Client: A phenylalanine on one of the target's strands lies against three of my nanobody's side chains at once. The target is a DUF3558 domain-containing protein from Nocardiopsis.

Target: MRGPGWAATAAAVVLVGGCSGEVELADRDSIDQFGVPALDLDAEHPCDLVPDATAVELGILHEDGSGSAQSDGNCYFTNRVDASVDVRVDRFDEDLATESAVAATVSAAFSGAEGREFASVEGYPGFTTAFPDSCDLLVATSDEHELFVQVSADDACDTAVEVARTVIANSPES

Starting nanobody: QVQLQESGGGLVQAGGSLRLSCAASGNTYSINNTGWYRQAPGKEREFVAAIRFLGITDYADSVKGRFTISRDNAKNTVYLQMNSLKPEDTAVYYCASGGFRYWGQGTQVTVSS

Consultant: That is target F131, touched by binder F47, R52 and F100, numbering sequentially along each chain. Every structure here, and every gain, loss or neutral effect, is a computational estimate rather than a measurement.

Client: With that nanobody as the template, what about N33→R in CDR1, plus F53→W and D58→Y in CDR2?

Consultant: A predicted loss. Binder N33 lies against target F148, F53 against S71, N74 and D86, and D58 hydrogen-bonds to D133 and S134. The variant has no reliable placement, so no single mutation can be blamed.

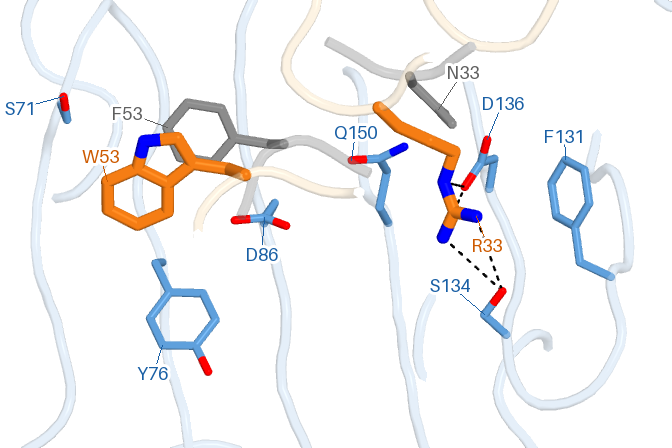
N33→R and F53→W near target Y76, D86 and D136, with old side chains gray, new ones orange and target residues blue. These views use one predicted model apiece and draw its polar contacts as dashes; the discussion ignores those that don't recur across predictions.

Client: And T28→N, I31→S and N33→R, all in CDR1?

Consultant: This is expected to be a weaker binder. Only N33 has a steady contact to lose, and the new complex is too uncertain to explain the result.

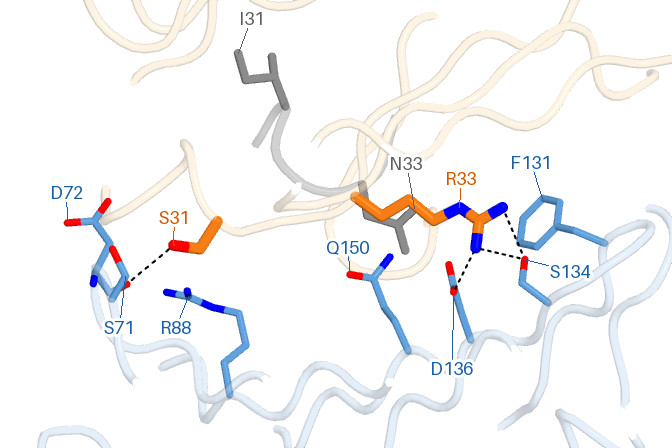
N33→R and I31→S near target R88, F131 and D136.

Client: How do Y29→F in CDR1 and I56→Y in CDR2 fare?

Consultant: They give a predicted gain and enter the template. Without its hydroxyl, binder 29 moves from target D90 and L96 to R88. Y56 rests on target S84, which isoleucine only grazes, and binder D58 gains contacts with D133 and S134. Either mutation could be responsible.

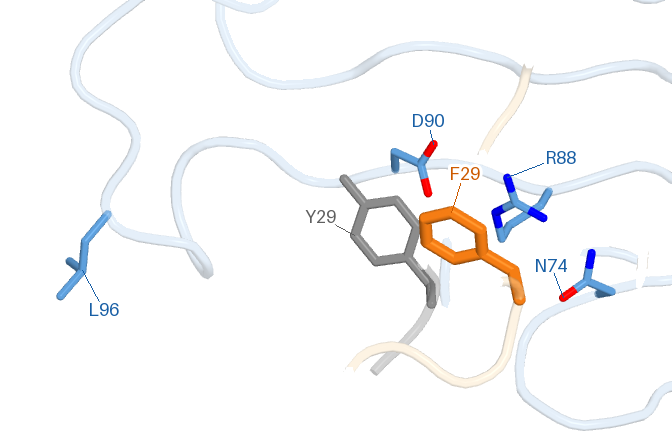
Y29→F with target R88, D90 and L96.

Client: What about N32→T in CDR1 with Y59→R in CDR2?

Consultant: The calculation disfavors the pair. Before and after, binder 32 only brushes target Y76, and 59 brushes P132. Neighboring D58 loses its hydrogen bond to the target's S134 backbone, so the cost may be indirect.

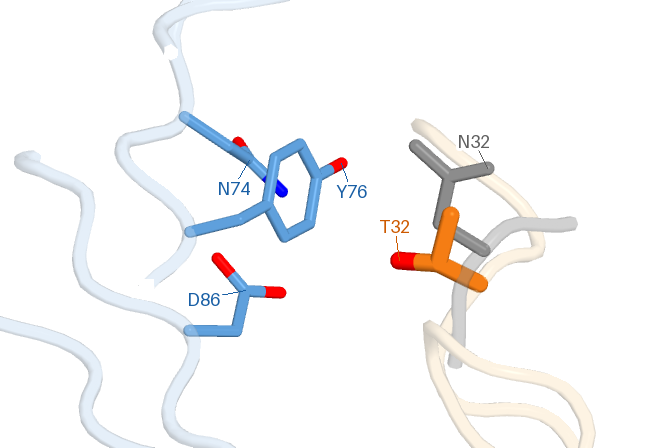
N32→T with target N74, Y76 and D86.

Client: Suppose the trial is N33→T with Y56→D?

Consultant: A large predicted loss. In the template, N33 hydrogen-bonds to target D86 and touches F148 and Q150, while Y56 covers S84. The variant cannot be placed reliably. Threonine may lack the reach, or aspartate may suit this acidic surface poorly.

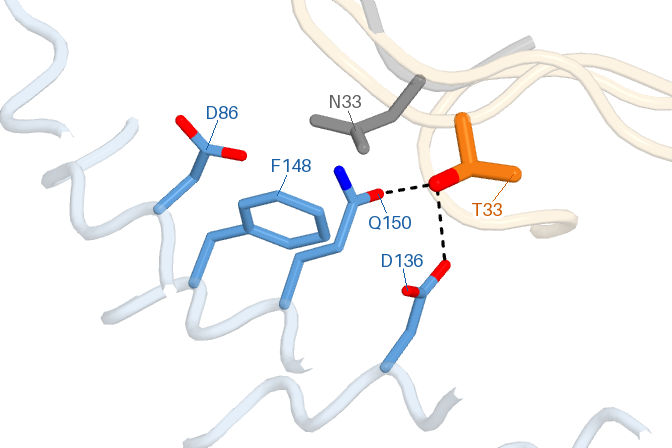
N33→T with target D86, F148 and Q150.

Client: And F53→W alone?

Consultant: It is predicted to strengthen binding, and joins the template. Phenylalanine here touches target Y76; the broader indole also reaches F77 and T78, which plausibly explains the gain. Binder S30 and N32 engage Y76 too, and F100 reaches T129, although G99 loses its backbone hydrogen bond to target R116.

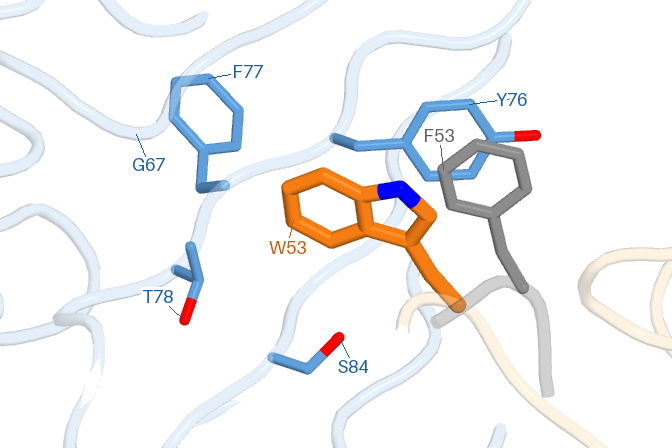
F53→W with target Y76, F77 and T78.

Client: What happens with I31→S, D58→Y and, also in CDR2, R52→W?

Consultant: The variant is predicted to bind much more weakly, and its position is uncertain. Binder R52 forms a salt bridge with target D136, and both R52 and D58 hydrogen-bond to S134. Removing that network may leave D136 without a charged partner.

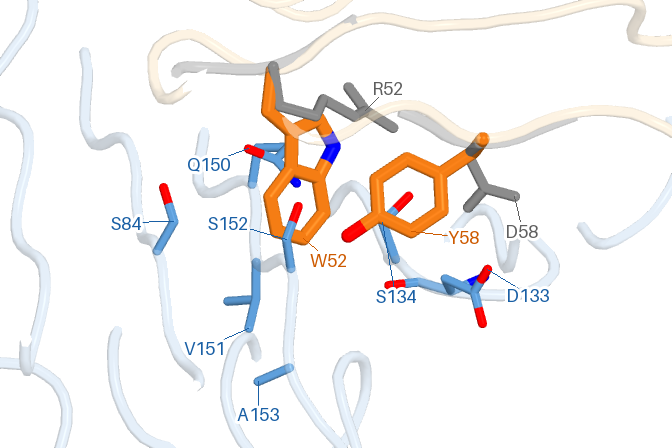
R52→W and D58→Y overlaid on the template's pose, near target D133, S134 and Q150.

Client: How about T28→N with N33→R?

Consultant: Strongly disfavored by the calculation, with no dependable complex. Binder T28 just skims target D72, while N33 has its hydrogen bond to D86 at stake. A second arginine might crowd R52, but the two mutations cannot be separated.

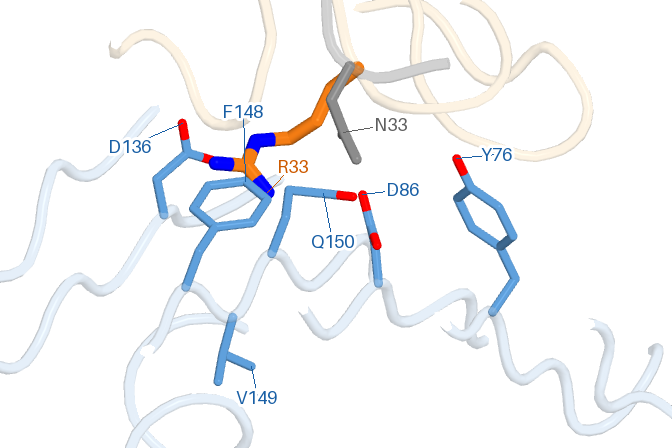
N33→R overlaid on the template's pose, near target D86, D136 and F148.

Client: And N33→R, R52→W and D58→Y together?

Consultant: This is expected to be a stronger binder, and becomes the template. The nanobody shifts, and R33 takes over the salt bridge to target D136, lies against F131 and Q150, and hydrogen-bonds to the backbone of C135 and V151. W52 covers target S84, D86, Q150 and S152, hydrogen-bonding to Q150. Y58 removes a negative charge from beside target D133, rests on F131 and S134, and hydrogen-bonds to S152.

Binder S30 and N32 let go of Y76, but W53 gains a hydrogen bond to D86, and framework E44 and R45 bond to the target's E114 backbone. Each mutation appears in earlier losses, so I infer cooperation: moving the arginine keeps D136 paired while freeing position 52 for a ring.

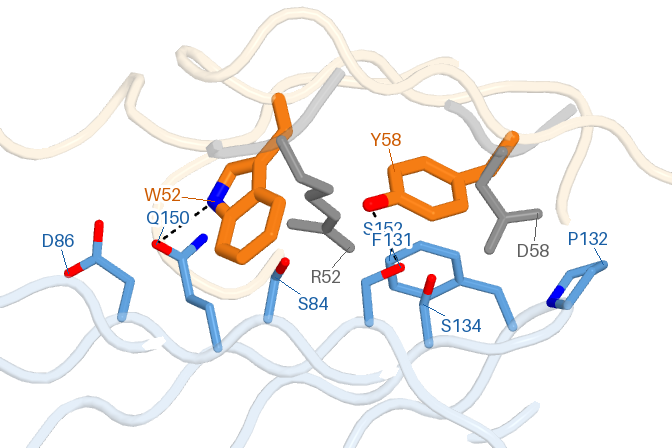
D58→Y and R52→W with target F131, Q150 and S152.

Client: What do Y58→L and Y59→F do?

Consultant: They are predicted to weaken binding sharply, leaving no trustworthy arrangement. Leucine cannot supply Y58's flat ring against target F131 or its hydrogen bond to S152. Since Y59 only grazes P132, position 58 is the likelier cause, though unproven.

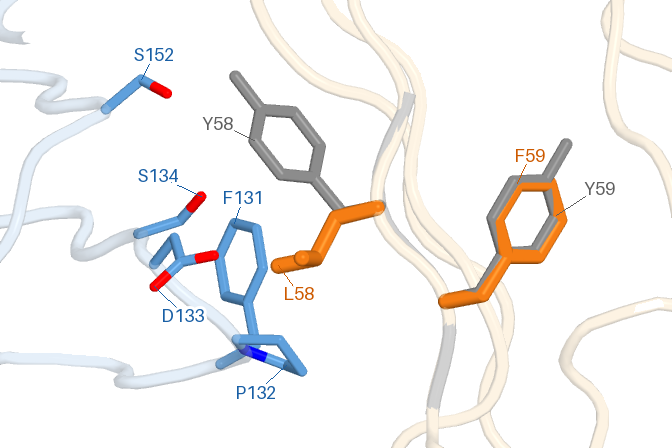
Y58→L and Y59→F overlaid on the template's pose, near target F131, P132 and S152.

Client: And T28→N by itself?

Consultant: A large predicted loss. T28 has no steady partner in this template and the variant has no reliable placement, so contacts do not explain it. Perhaps CDR1 changes shape. This also cautions against blaming N33→R for the earlier losses that include T28→N.

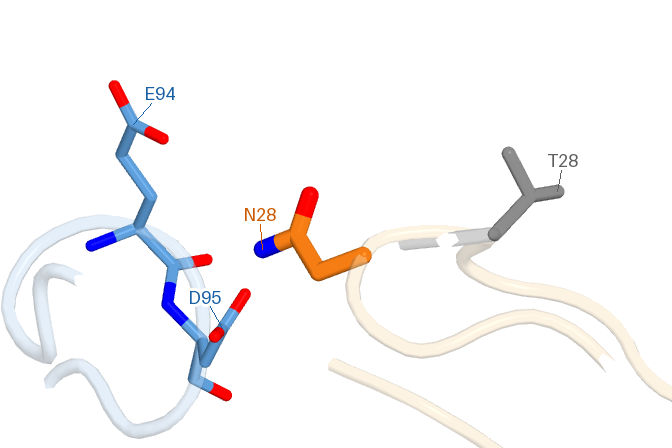
T28→N overlaid on the template's pose, near target E94 and D95.

Client: What about N27→S in CDR1, Y56→S, and G99→T in CDR3?

Consultant: Expect a much weaker binder, with an uncertain complex. N27 has no steady contact, but Y56 hydrogen-bonds to target S84 and covers S152, a long reach for serine. G99's backbone bonds to target R116 again in this template, and branched threonine could distort it. Either might matter.

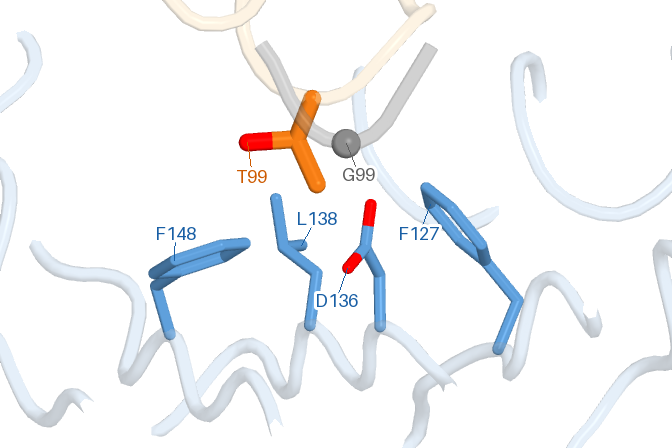
G99→T with target F127, L138 and F148.

Client: How does R33→K fare with L54→Y in CDR2 and Y102→N in CDR3?

Consultant: The calculation strongly disfavors them and cannot settle on a placement. Lysine keeps the charge but lacks the guanidinium group that lets arginine bond in several directions around target D136. Tyrosine might also crowd target Y76, where L54 sits. Y102 has no steady partner, and the blame remains unassigned.

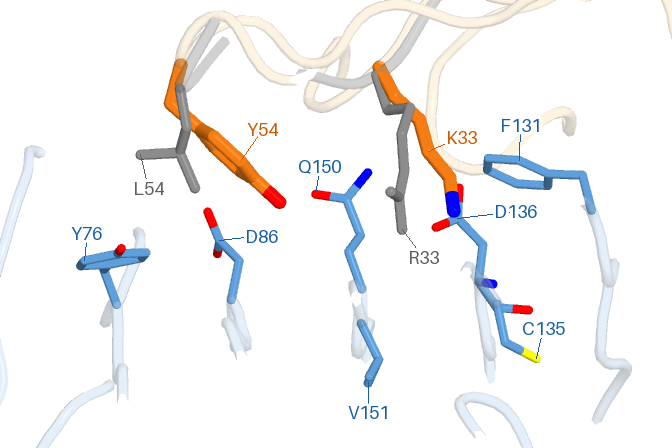
R33→K and L54→Y overlaid on the template's pose, near target Y76, D136 and V151.

Client: And R33→Y, Y58→W and G99→T?

Consultant: Another large predicted loss, without a dependable structure. Tyrosine cannot form a salt bridge with target D136, tryptophan lacks the hydroxyl that may reach S152, and threonine could disturb the backbone bond to R116. Any of these might suffice.

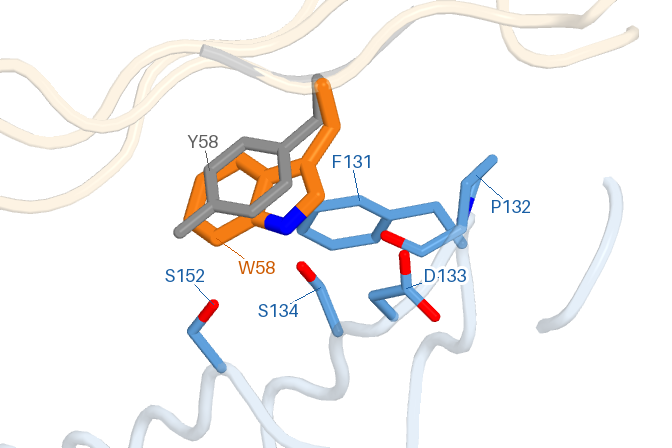
Y58→W overlaid on the template's pose, near target F131, S134 and S152.

Client: What does I31→S do alone?

Consultant: Predicted binding is essentially unchanged, so the template keeps isoleucine. I31 has no steady contact, whereas S31 and R33 both gain backbone hydrogen bonds to target Q150. Extra bonds need not help, perhaps because they replace bonds to water.

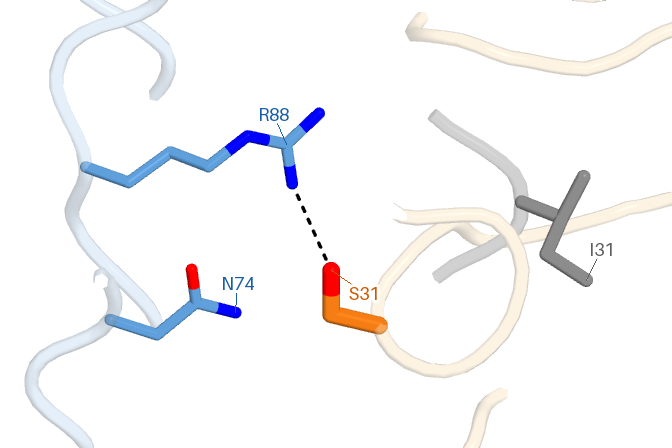
I31→S with the earlier binder overlaid on the new pose, near target N74 and R88.

Client: And the reversion R33→N?

Consultant: It is predicted to bind far more weakly, with no reliable placement. Short, neutral asparagine cannot replace the salt bridge to target D136 and probably misses the C135 and V151 backbone. This trial isolates R33: with W52 and Y58 present, the design appears to depend on it.

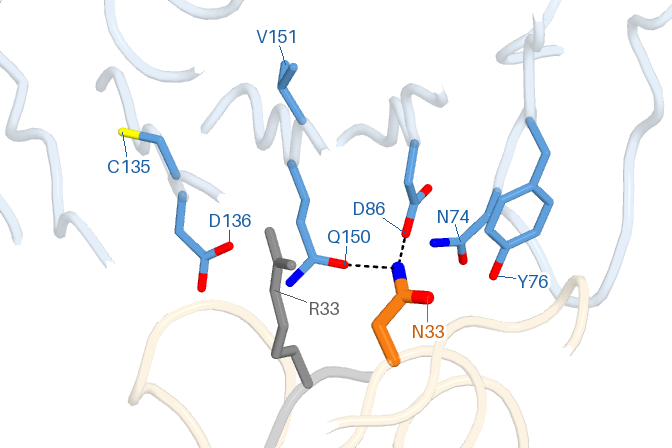
R33→N with target C135, D136 and V151.

Client: What about R101→N in CDR3?

Consultant: A large predicted loss, and the complex becomes uncertain. R101 lies along target F92 and A108 and forms a salt bridge with E146. Asparagine has neither the length nor the charge, so both probably contribute.

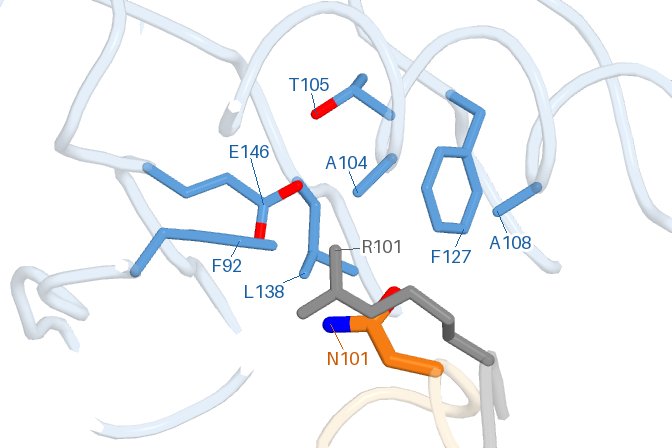
R101→N overlaid on the template's pose, near target F92, A108 and E146.

Client: Which design comes out best overall?

Consultant: The template carrying Y29→F, N33→R, R52→W, F53→W, I56→Y and D58→Y. It is predicted to bind far more tightly than the start, with a confidently modelled interface.

Its sequence: QVQLQESGGGLVQAGGSLRLSCAASGNTFSINRTGWYRQAPGKEREFVAAIWWLGYTYYADSVKGRFTISRDNAKNTVYLQMNSLKPEDTAVYYCASGGFRYWGQGTQVTVSS

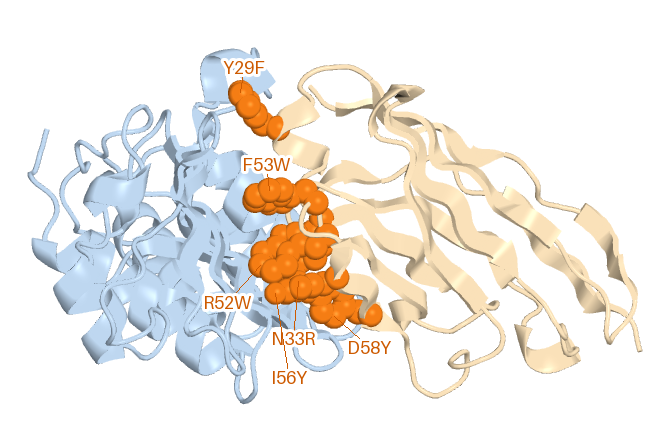
The final complex, with the target pale blue, the binder pale orange and the mutated side chains as orange spheres.

Client: So what does this target want from a binder?

Consultant: The predictions favor arginines at binder 33 and 101, pairing with target D136 and E146 while lying against nonpolar side chains. They favor aromatics that can also hydrogen-bond, W52, W53, Y56 and Y58, across target S84, D86, Q150 and S152, with position 52 changed together with 33 and 58. Binder F47 and F100 flank target F131, L54 meets Y76, and backbone bonds hold E114 and R116.

They argue against shortening either arginine and against T28→N, despite that position's lack of contacts. Less certainly, since these mutations come in groups, they disfavor small or acidic residues at 56, leucine or tryptophan at 58, and threonine at 99.